Tuning a minibinder against a Leptospira DUF6968 protein

The target was a DUF6968 domain-containing protein from Leptospira santarosai, possibly just one domain of it. Its binding site spanned strands, helices and loops, mixing hydrophobic and charged side chains.

Target sequence: MTKAALTVENKTSVFYQITMKQKYTLGTVIAEREFLVEVLKNKYSFQIRIGKPKPHKDIEIGWYCPVQITVSDSKNIYTALGFDSMNAIQNAFAMIGELILTRLRKLDPDRLKFLEARHFGFPYFQKPEEVLREEFILISTLEKLDVQIEFSHIDS

Starting binder, with 88 residues and three helices: MTKEEVIEALKEEAEEFLKKGKELKKLAREIGGSAGEYMYKIQGKGLLSKFSLHLHELVLDADDPEDEEIIELAEELMDEAMEFVKKP

The predicted pose of the binder on its target:
């Protein structure tokens, strides 16, 4: 077997070992989006698919959510992590936003080098100051009102 | 990217991850209480997911994405990151 016979799927399989130390597939698709990007006179199809989240092998990590991105003929699978299935899906959407941005920058680096990661309706990974403004104030207020939130480890 | 360039980039990503991770732990401690614990639980996995993505992209950018040293380093860095995030 040559390296040329090792396809995009083989590269994805190797990275599964980095993230999960095991092979996995996209599994059941729970959401998808497709769109076309035209740069100059070249058209590139983008297809995004999210698989059903599953418990991570390491219970302290929680859950994982597979993400597949296909740009024309190039297909890659990534894995988002979360403390529960919802968090894994949220991080999968943020991962998608970053992946799309990275791919767009590569298509036309001269013009798209500084493209920011808030495009195409996907969220992005929050910065700490955004967390302070949005989530911290709400949670702190609830705590002062003696409203507690506790996440179950059974979900992991 | 050459093997040496990928190895250096992986280490740079790990340094950035640790910087962001330490900032997140500091923020969680400053907030304190259940609010700090909740924020860390949510954001810690986000940071880890982003790191995983960046490592994956660097391995794919290598001249030989199946180079054993590159893969072993990426796996070690990911393992260390996962253990780091477990400890608020």
């Amino acid at each position: 077997m040559t390296k040329a016979a090792l396809t995009v799927e083989n590269k994805t399989s190797v990275f599964y070992q980095i993230t999960m130390k095991q092979k996995y597939t996209l599994g059941t698709v729970i959401a998808e989006r497709e769109f076309l990007v035209e740069v100059l006179k070249n058209k590139y199809s983008f297809q995004i698919r999210i698989g059903k989240p599953k418990p991570h092998k390491d219970i302290e990590i929680g859950w994982y959510c597979p993400v597949q991105i296909t740009v024309s003929d190039s297909k890659n699978i990534y894995t988002a992590l979360g403390f529960d299935s919802m968090n894994a899906i949220q991080n999968a959407f943020a991962m998608i936003g970053e992946l799309i941005l990275t791919r767009l920058r590569k298509l036309d680096p001269d013009r798209l080098k500084f493209l920011e990661a808030r495009h195409f309706g996907f969220p992005y990974f929050q910065k700490p100051e955004e967390v302070l403004r949005e989530e911290f104030i709400l949670i702190s207020t609830l705590e002062k009102l003696d409203v507690q939130i506790e996440f179950s480890h059974i979900d992991s | 990217m050459t093997k040496e360039e990928v190895i250096e980039a992986l280490k740079e990503e790990a340094e950035e991850f640790l910087k962001k991770g330490k900032e997140l732990k500091k923020l969680a401690r400053e907030i304190g209480g259940s609010a700090g614990e909740y924020m860390y639980k949510i954001q810690g996995k986000g940071l880890l997911s982003k790191f995983s993505l960046h490592l994956h992209e660097l391995v794919l950018d290598a001249d030989d994405p199946e180079d054993e040293e590159i893969i072993e380093l990426a796996e070690e860095l990911m393992d260390e990151a996962m253990e780091f995030v477990k400890k608020p």

All structures and outcomes here were computed, and none was confirmed by experiment. A script applied several mutations at a time to the best binder so far, the incumbent, so individual causes can only be inferred.

1. With Lys41 to Leu, Glu66 to Ile and Lys86 to His, predicted affinity fell. Leu41 still lay against target Phe83, but His86, in helix 3, gave up the lysine's salt bridges to target Asp58 and Glu60. A mostly neutral histidine may suit that acidic patch less well.

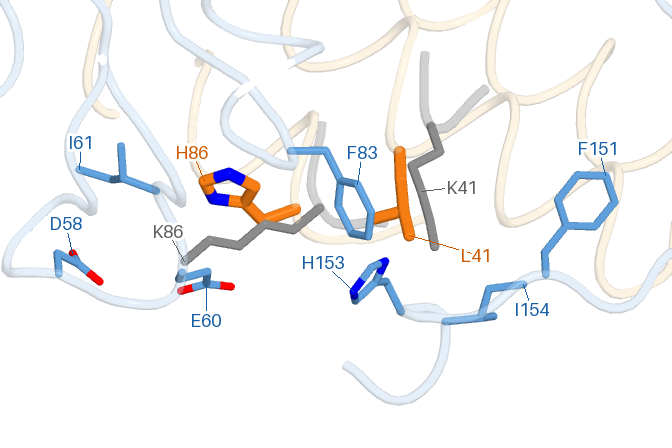
Lys86 to His and Lys41 to Leu near target Asp58, Glu60 and Phe83, with old side chains gray, new ones orange and target residues blue. These views use one predicted model apiece and draw its polar contacts as dashes; the description keeps to bonds found in a majority of the models.

2. Glu57 to Gln, Glu66 to Met and Met78 to Phe came out behind in the prediction. From helix 2, Glu57 had hydrogen-bonded to target Tyr78 and formed salt bridges with Arg103 and Lys106. Uncharged glutamine only rested against target Thr102, suggesting that the charge mattered.

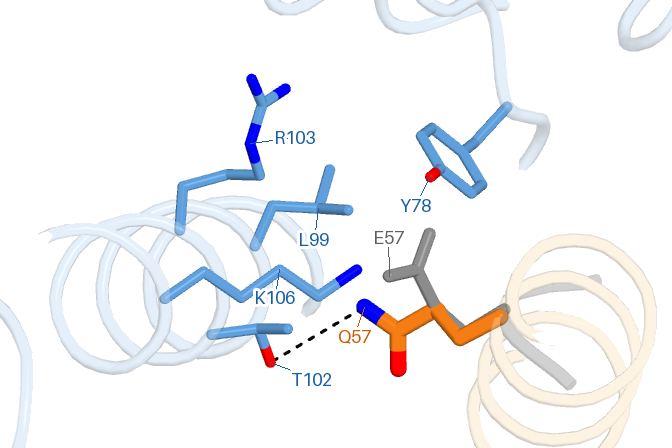
Glu57 to Gln near target Tyr78, Thr102, Arg103 and Lys106.

3. The mutant with Lys41 to Arg, Gln43 to Ile, Lys50 to Pro and His56 to Thr was predicted to bind far worse. Arg41 and Thr56 gained hydrogen bonds to target His153 and Thr19, respectively, but the binder shifted. Proline lacks a backbone NH and may have distorted helix 2.

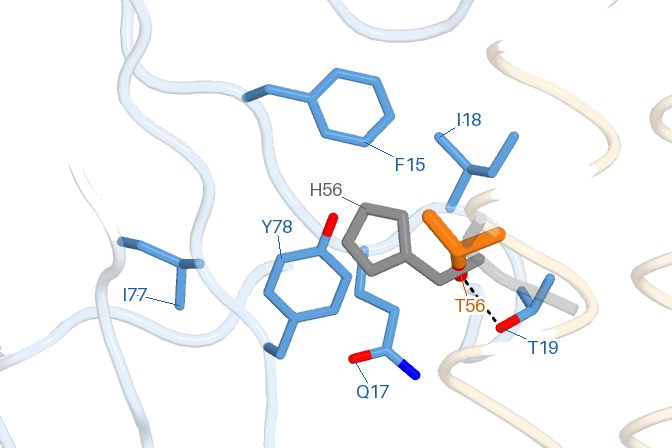
His56 to Thr near target Phe15, Gln17, Thr19 and Tyr78.

4. Predicted affinity dropped with Ser52 to Ala, Glu57 to Ala and Asp64 to Met. Positions 52 and 64 made little contact either way. Ala57 lost all of the glutamate's links to target Tyr78, Arg103 and Lys106, making it the likeliest cause.

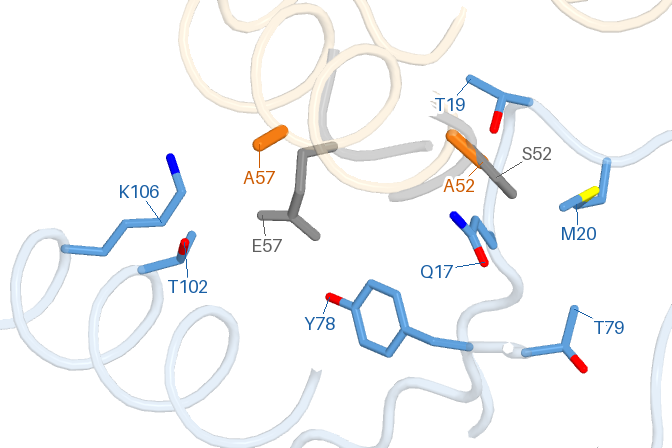
Glu57 to Ala and Ser52 to Ala near target Thr19, Tyr78 and Lys106.

5. Ser34 to Thr, Ala35 to Thr and Glu66 to Met left the prediction about level, and the incumbent stayed. Both threonines, in helix 2, hydrogen-bonded to the backbone of target Phe151. Such bonds replace ones to water, which may explain why they brought no net gain.

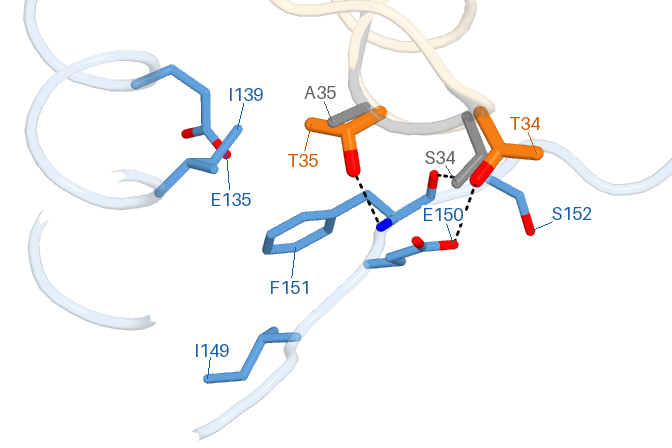
Ala35 to Thr and Ser34 to Thr near target Glu150, Phe151 and Ser152, with the old binder overlaid on the new pose.

6. Lys20 to Glu, Ala35 to Lys and Ile42 to Lys came out ahead in the prediction, and all were carried into a new incumbent. Lys35 leaned on target Phe151 where alanine had met Ile139, Lys42 kept the contact with target Phe83, and Glu20 grazed target Pro128. These modest changes did not clearly explain the gain.

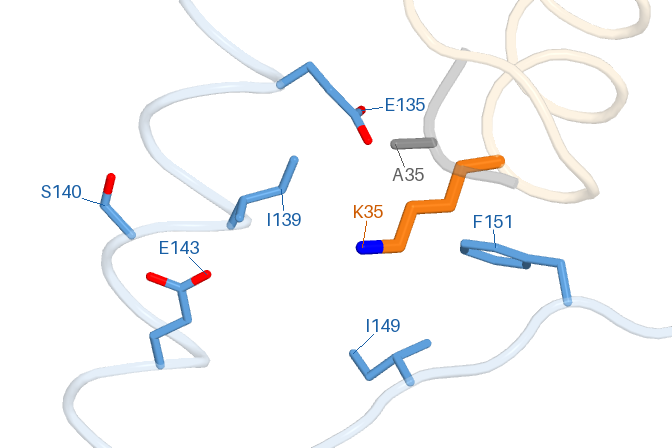
Ala35 to Lys near target Glu135, Ile139 and Phe151.

7. After Leu27 to Glu, Ser49 to Asn, Glu66 to Asn and Ile71 to Glu, predicted affinity fell sharply. Asn49 preserved serine's hydrogen bond to the backbone of target Leu81, though the binder moved. In helix 1, Glu27 abandoned target Val131 and Leu132, a greasy surface probably ill suited to a carboxylate.

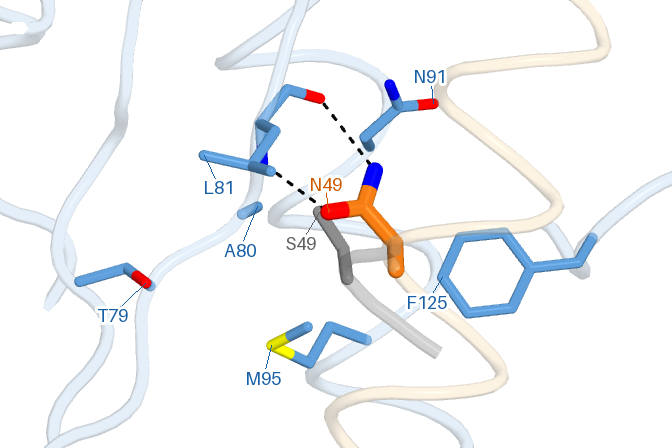
Ser49 to Asn near target Ala80, Leu81 and Phe125.

8. Lys50 to Pro, Met78 to Leu and Asp79 to Glu were together predicted to bind worse. Leu78 settled against target Thr19, but the longer Glu79 lost aspartate's salt bridge to target Lys21. The pose shifted, as with the earlier Pro50, again hinting at helix strain.

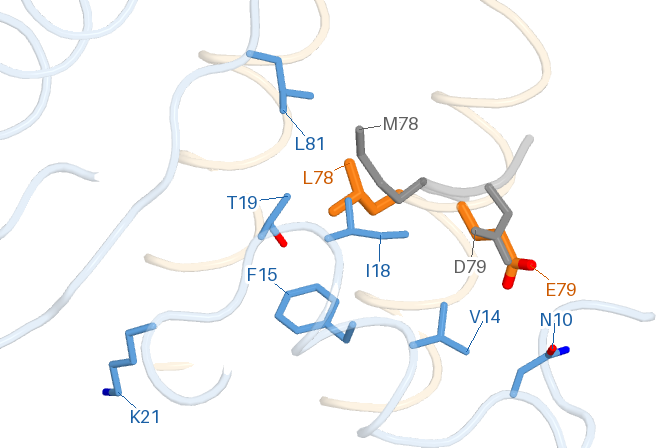
Met78 to Leu and Asp79 to Glu near target Ile18, Thr19 and Lys21.

9. With Ser34 to Lys, Tyr38 to Phe, Lys45 to Phe and Glu75 to Asp, predicted affinity rose, and this mutant became the incumbent. In helix 2, Phe45 covered target Ile61, Leu81, Gly82 and Phe83, as lysine had, but a ring plausibly suited that nonpolar patch better than a charge. Phe38 kept target Phe83 and traded Phe151 for His153. Asp75 reached target Lys21, Lys34 lost serine's contacts, and Lys35 gained a salt bridge to target Glu135. No mutation could take sole credit.

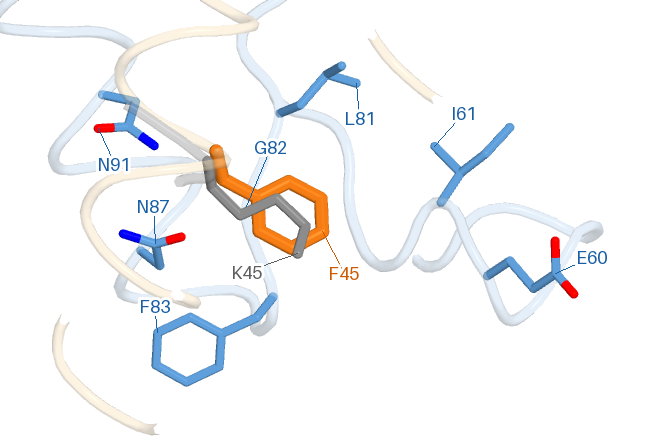
Lys45 to Phe near target Ile61, Leu81, Gly82 and Phe83.

10. Phe38 to Glu, Leu53 to Met, Glu57 to Leu and Val59 to Ala finished far behind in the prediction. Glu38 let go of target Phe83 and His153, Met53 lost target Tyr78, and Leu57 could not pair with target Arg103. Hydrophobic and polar losses probably added up.

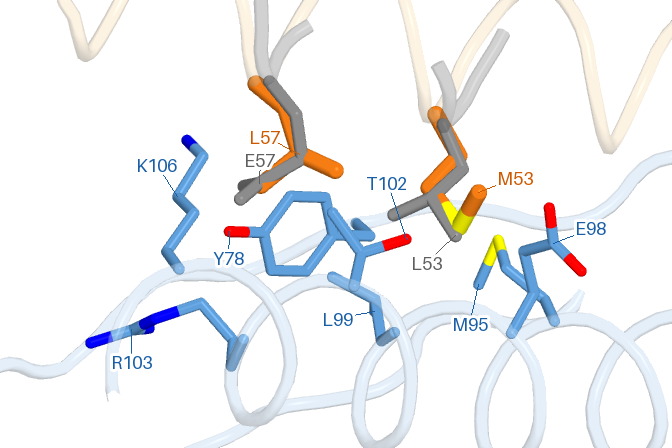
Leu53 to Met and Glu57 to Leu near target Tyr78, Met95, Leu99 and Arg103.

11. Predicted affinity declined with Leu27 to Tyr, Phe38 to Asn, His56 to Asn and Asp75 to Met. Asn38 and Asn56 hydrogen-bonded to target His153 and Thr19, respectively. That apparently did not make up for position 38 leaving target Phe83 and position 27 leaving target Val131.

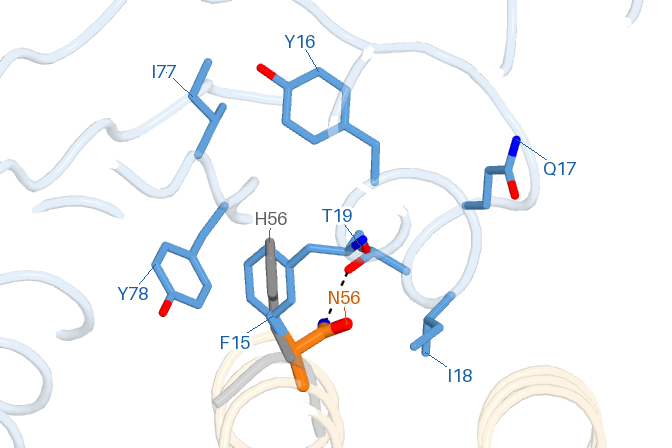
His56 to Asn near target Phe15, Thr19 and Tyr78.

12. The mutant carrying Gly46 to Leu, Leu53 to Val and Asp61 to Gln was predicted to bind much worse. Leu53 had nestled among target Tyr78, Met95, Glu98 and Leu99, and the shorter valine reached only Met95 and Leu99. Leu46 added bulk against target Asn91 and Phe125, perhaps crowding them, while Gln61 lost the salt bridge to target Lys106.

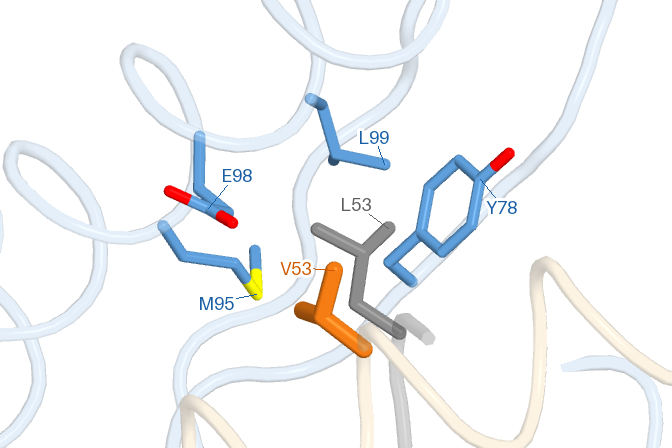
Leu53 to Val near target Tyr78, Met95, Glu98 and Leu99.

13. Lys41 to Arg, Leu48 to Phe, Leu53 to Arg and Asp75 to Glu sent predicted affinity steeply down. Phe48 stayed against target Leu81. Arg53 kept leucine's neighbors and even formed a salt bridge with target Glu98, but burying a charge beside target Met95 and Leu99 may have cost more.

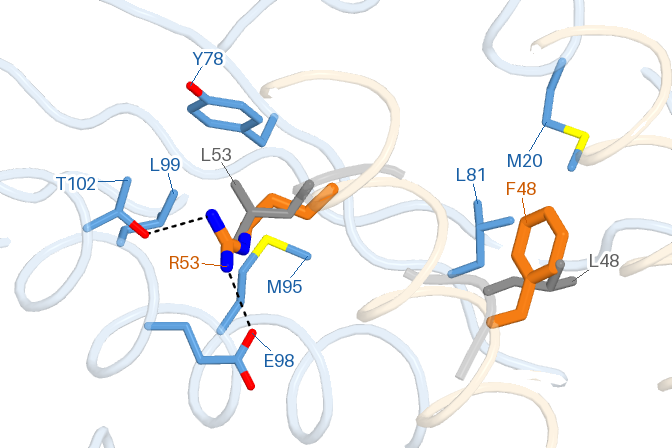
Leu53 to Arg and Leu48 to Phe near target Leu81, Met95, Glu98 and Leu99.

14. Lys34 to Glu, Met39 to Val, Gly46 to Ala and Leu53 to Ile came out behind in the prediction. Ile53 touched the same residues as leucine, so its contacts explained little, though branching near the backbone suits helices less well. Val39 left target Val131, and Lys35 lost its bridge to target Glu135.

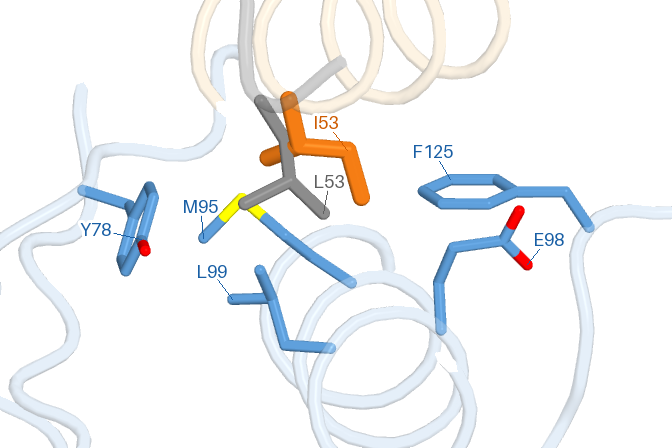
Leu53 to Ile near target Tyr78, Met95, Glu98 and Leu99.

15. With Phe38 to Val, Glu57 to Lys and Leu60 to Thr, the binder was predicted to bind far worse. The pose moved, and neither Val38 nor Thr60 held a lasting contact. Lys57 hydrogen-bonded to target Thr102 but brought a positive charge near target Arg103, likely replacing attraction with repulsion.

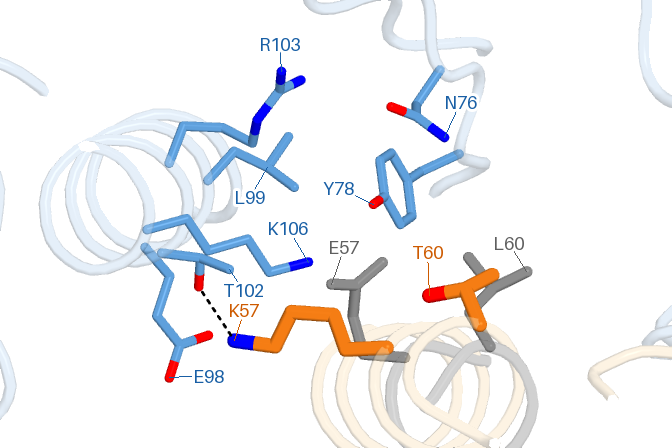
Glu57 to Lys and Leu60 to Thr near target Tyr78, Thr102, Arg103 and Lys106.

16. Predicted affinity was essentially unchanged by Lys35 to Arg, Lys42 to Val and Asp61 to Ala, so the incumbent remained. Arg35 retained the salt bridge to target Glu135, and Val42 still met target Phe83. Ala61 gave up the bridge to target Lys106, which therefore looked dispensable here.

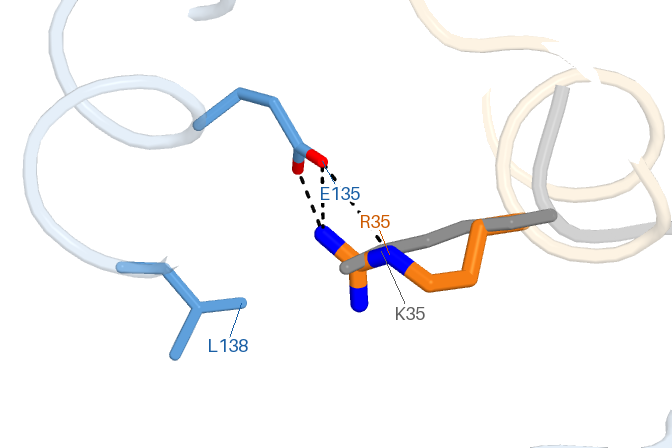
Lys35 to Arg near target Glu135 and Leu138.

17. Phe45 to Val, Glu57 to Lys, Glu66 to Val and Asp79 to Arg fell far behind in the prediction. The smaller Val45 no longer reached target Ile61. Lys57 paired with target Glu98 instead of Arg103, and Arg79 lost the bridge to target Lys21. Both charge reversals probably clashed with their basic surroundings.

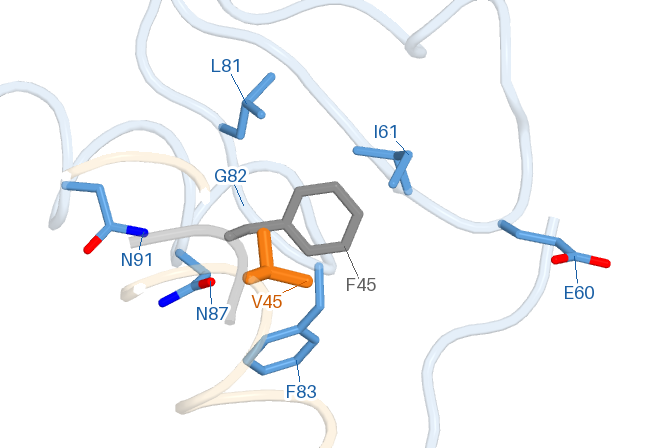
Phe45 to Val near target Ile61, Leu81, Gly82 and Phe83.

The best design was mutant 9, which also carried the mutations of mutant 6. It came out far ahead of the start in the prediction, with a confidently modelled interface.

Final binder: MTKEEVIEALKEEAEEFLKEGKELKKLAREIGGKKGEFMYKKQGFGLLSKFSLHLHELVLDADDPEDEEIIELADELMDEAMEFVKKP

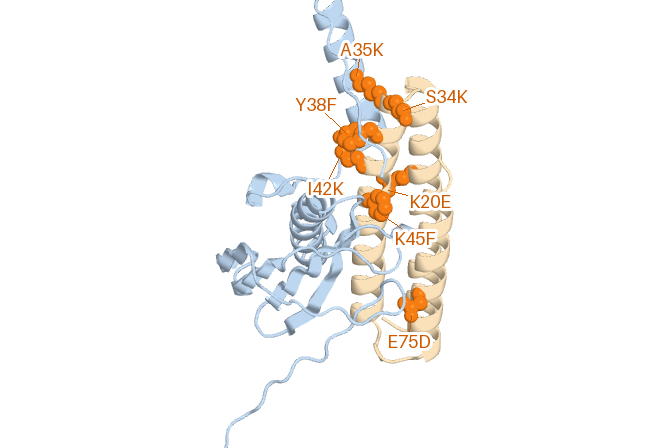
The final complex, with the target pale blue, the binder pale orange and side chains that differ from the start shown as orange spheres.

The predictions favored an interface carried by the binder's helix 2, with phenylalanines at 38 and 45 around target Phe83 and leucine at 53 against target Met95 and Leu99. Glutamate at 57 suited target Tyr78 and Arg103. Every mutant replacing Leu53 or Glu57 came out behind, although neither was changed alone.

At the edges, the favored binder placed Leu27 on target Val131 and Leu132, Asp79 by target Lys21, Lys86 by target Glu60, and a basic residue at 35 by target Glu135. Positions 42 and 61 looked more forgiving. The predictions argued against proline at 50, positive charge at 53 or 57, and trading hydrophobic contact for extra hydrogen bonds.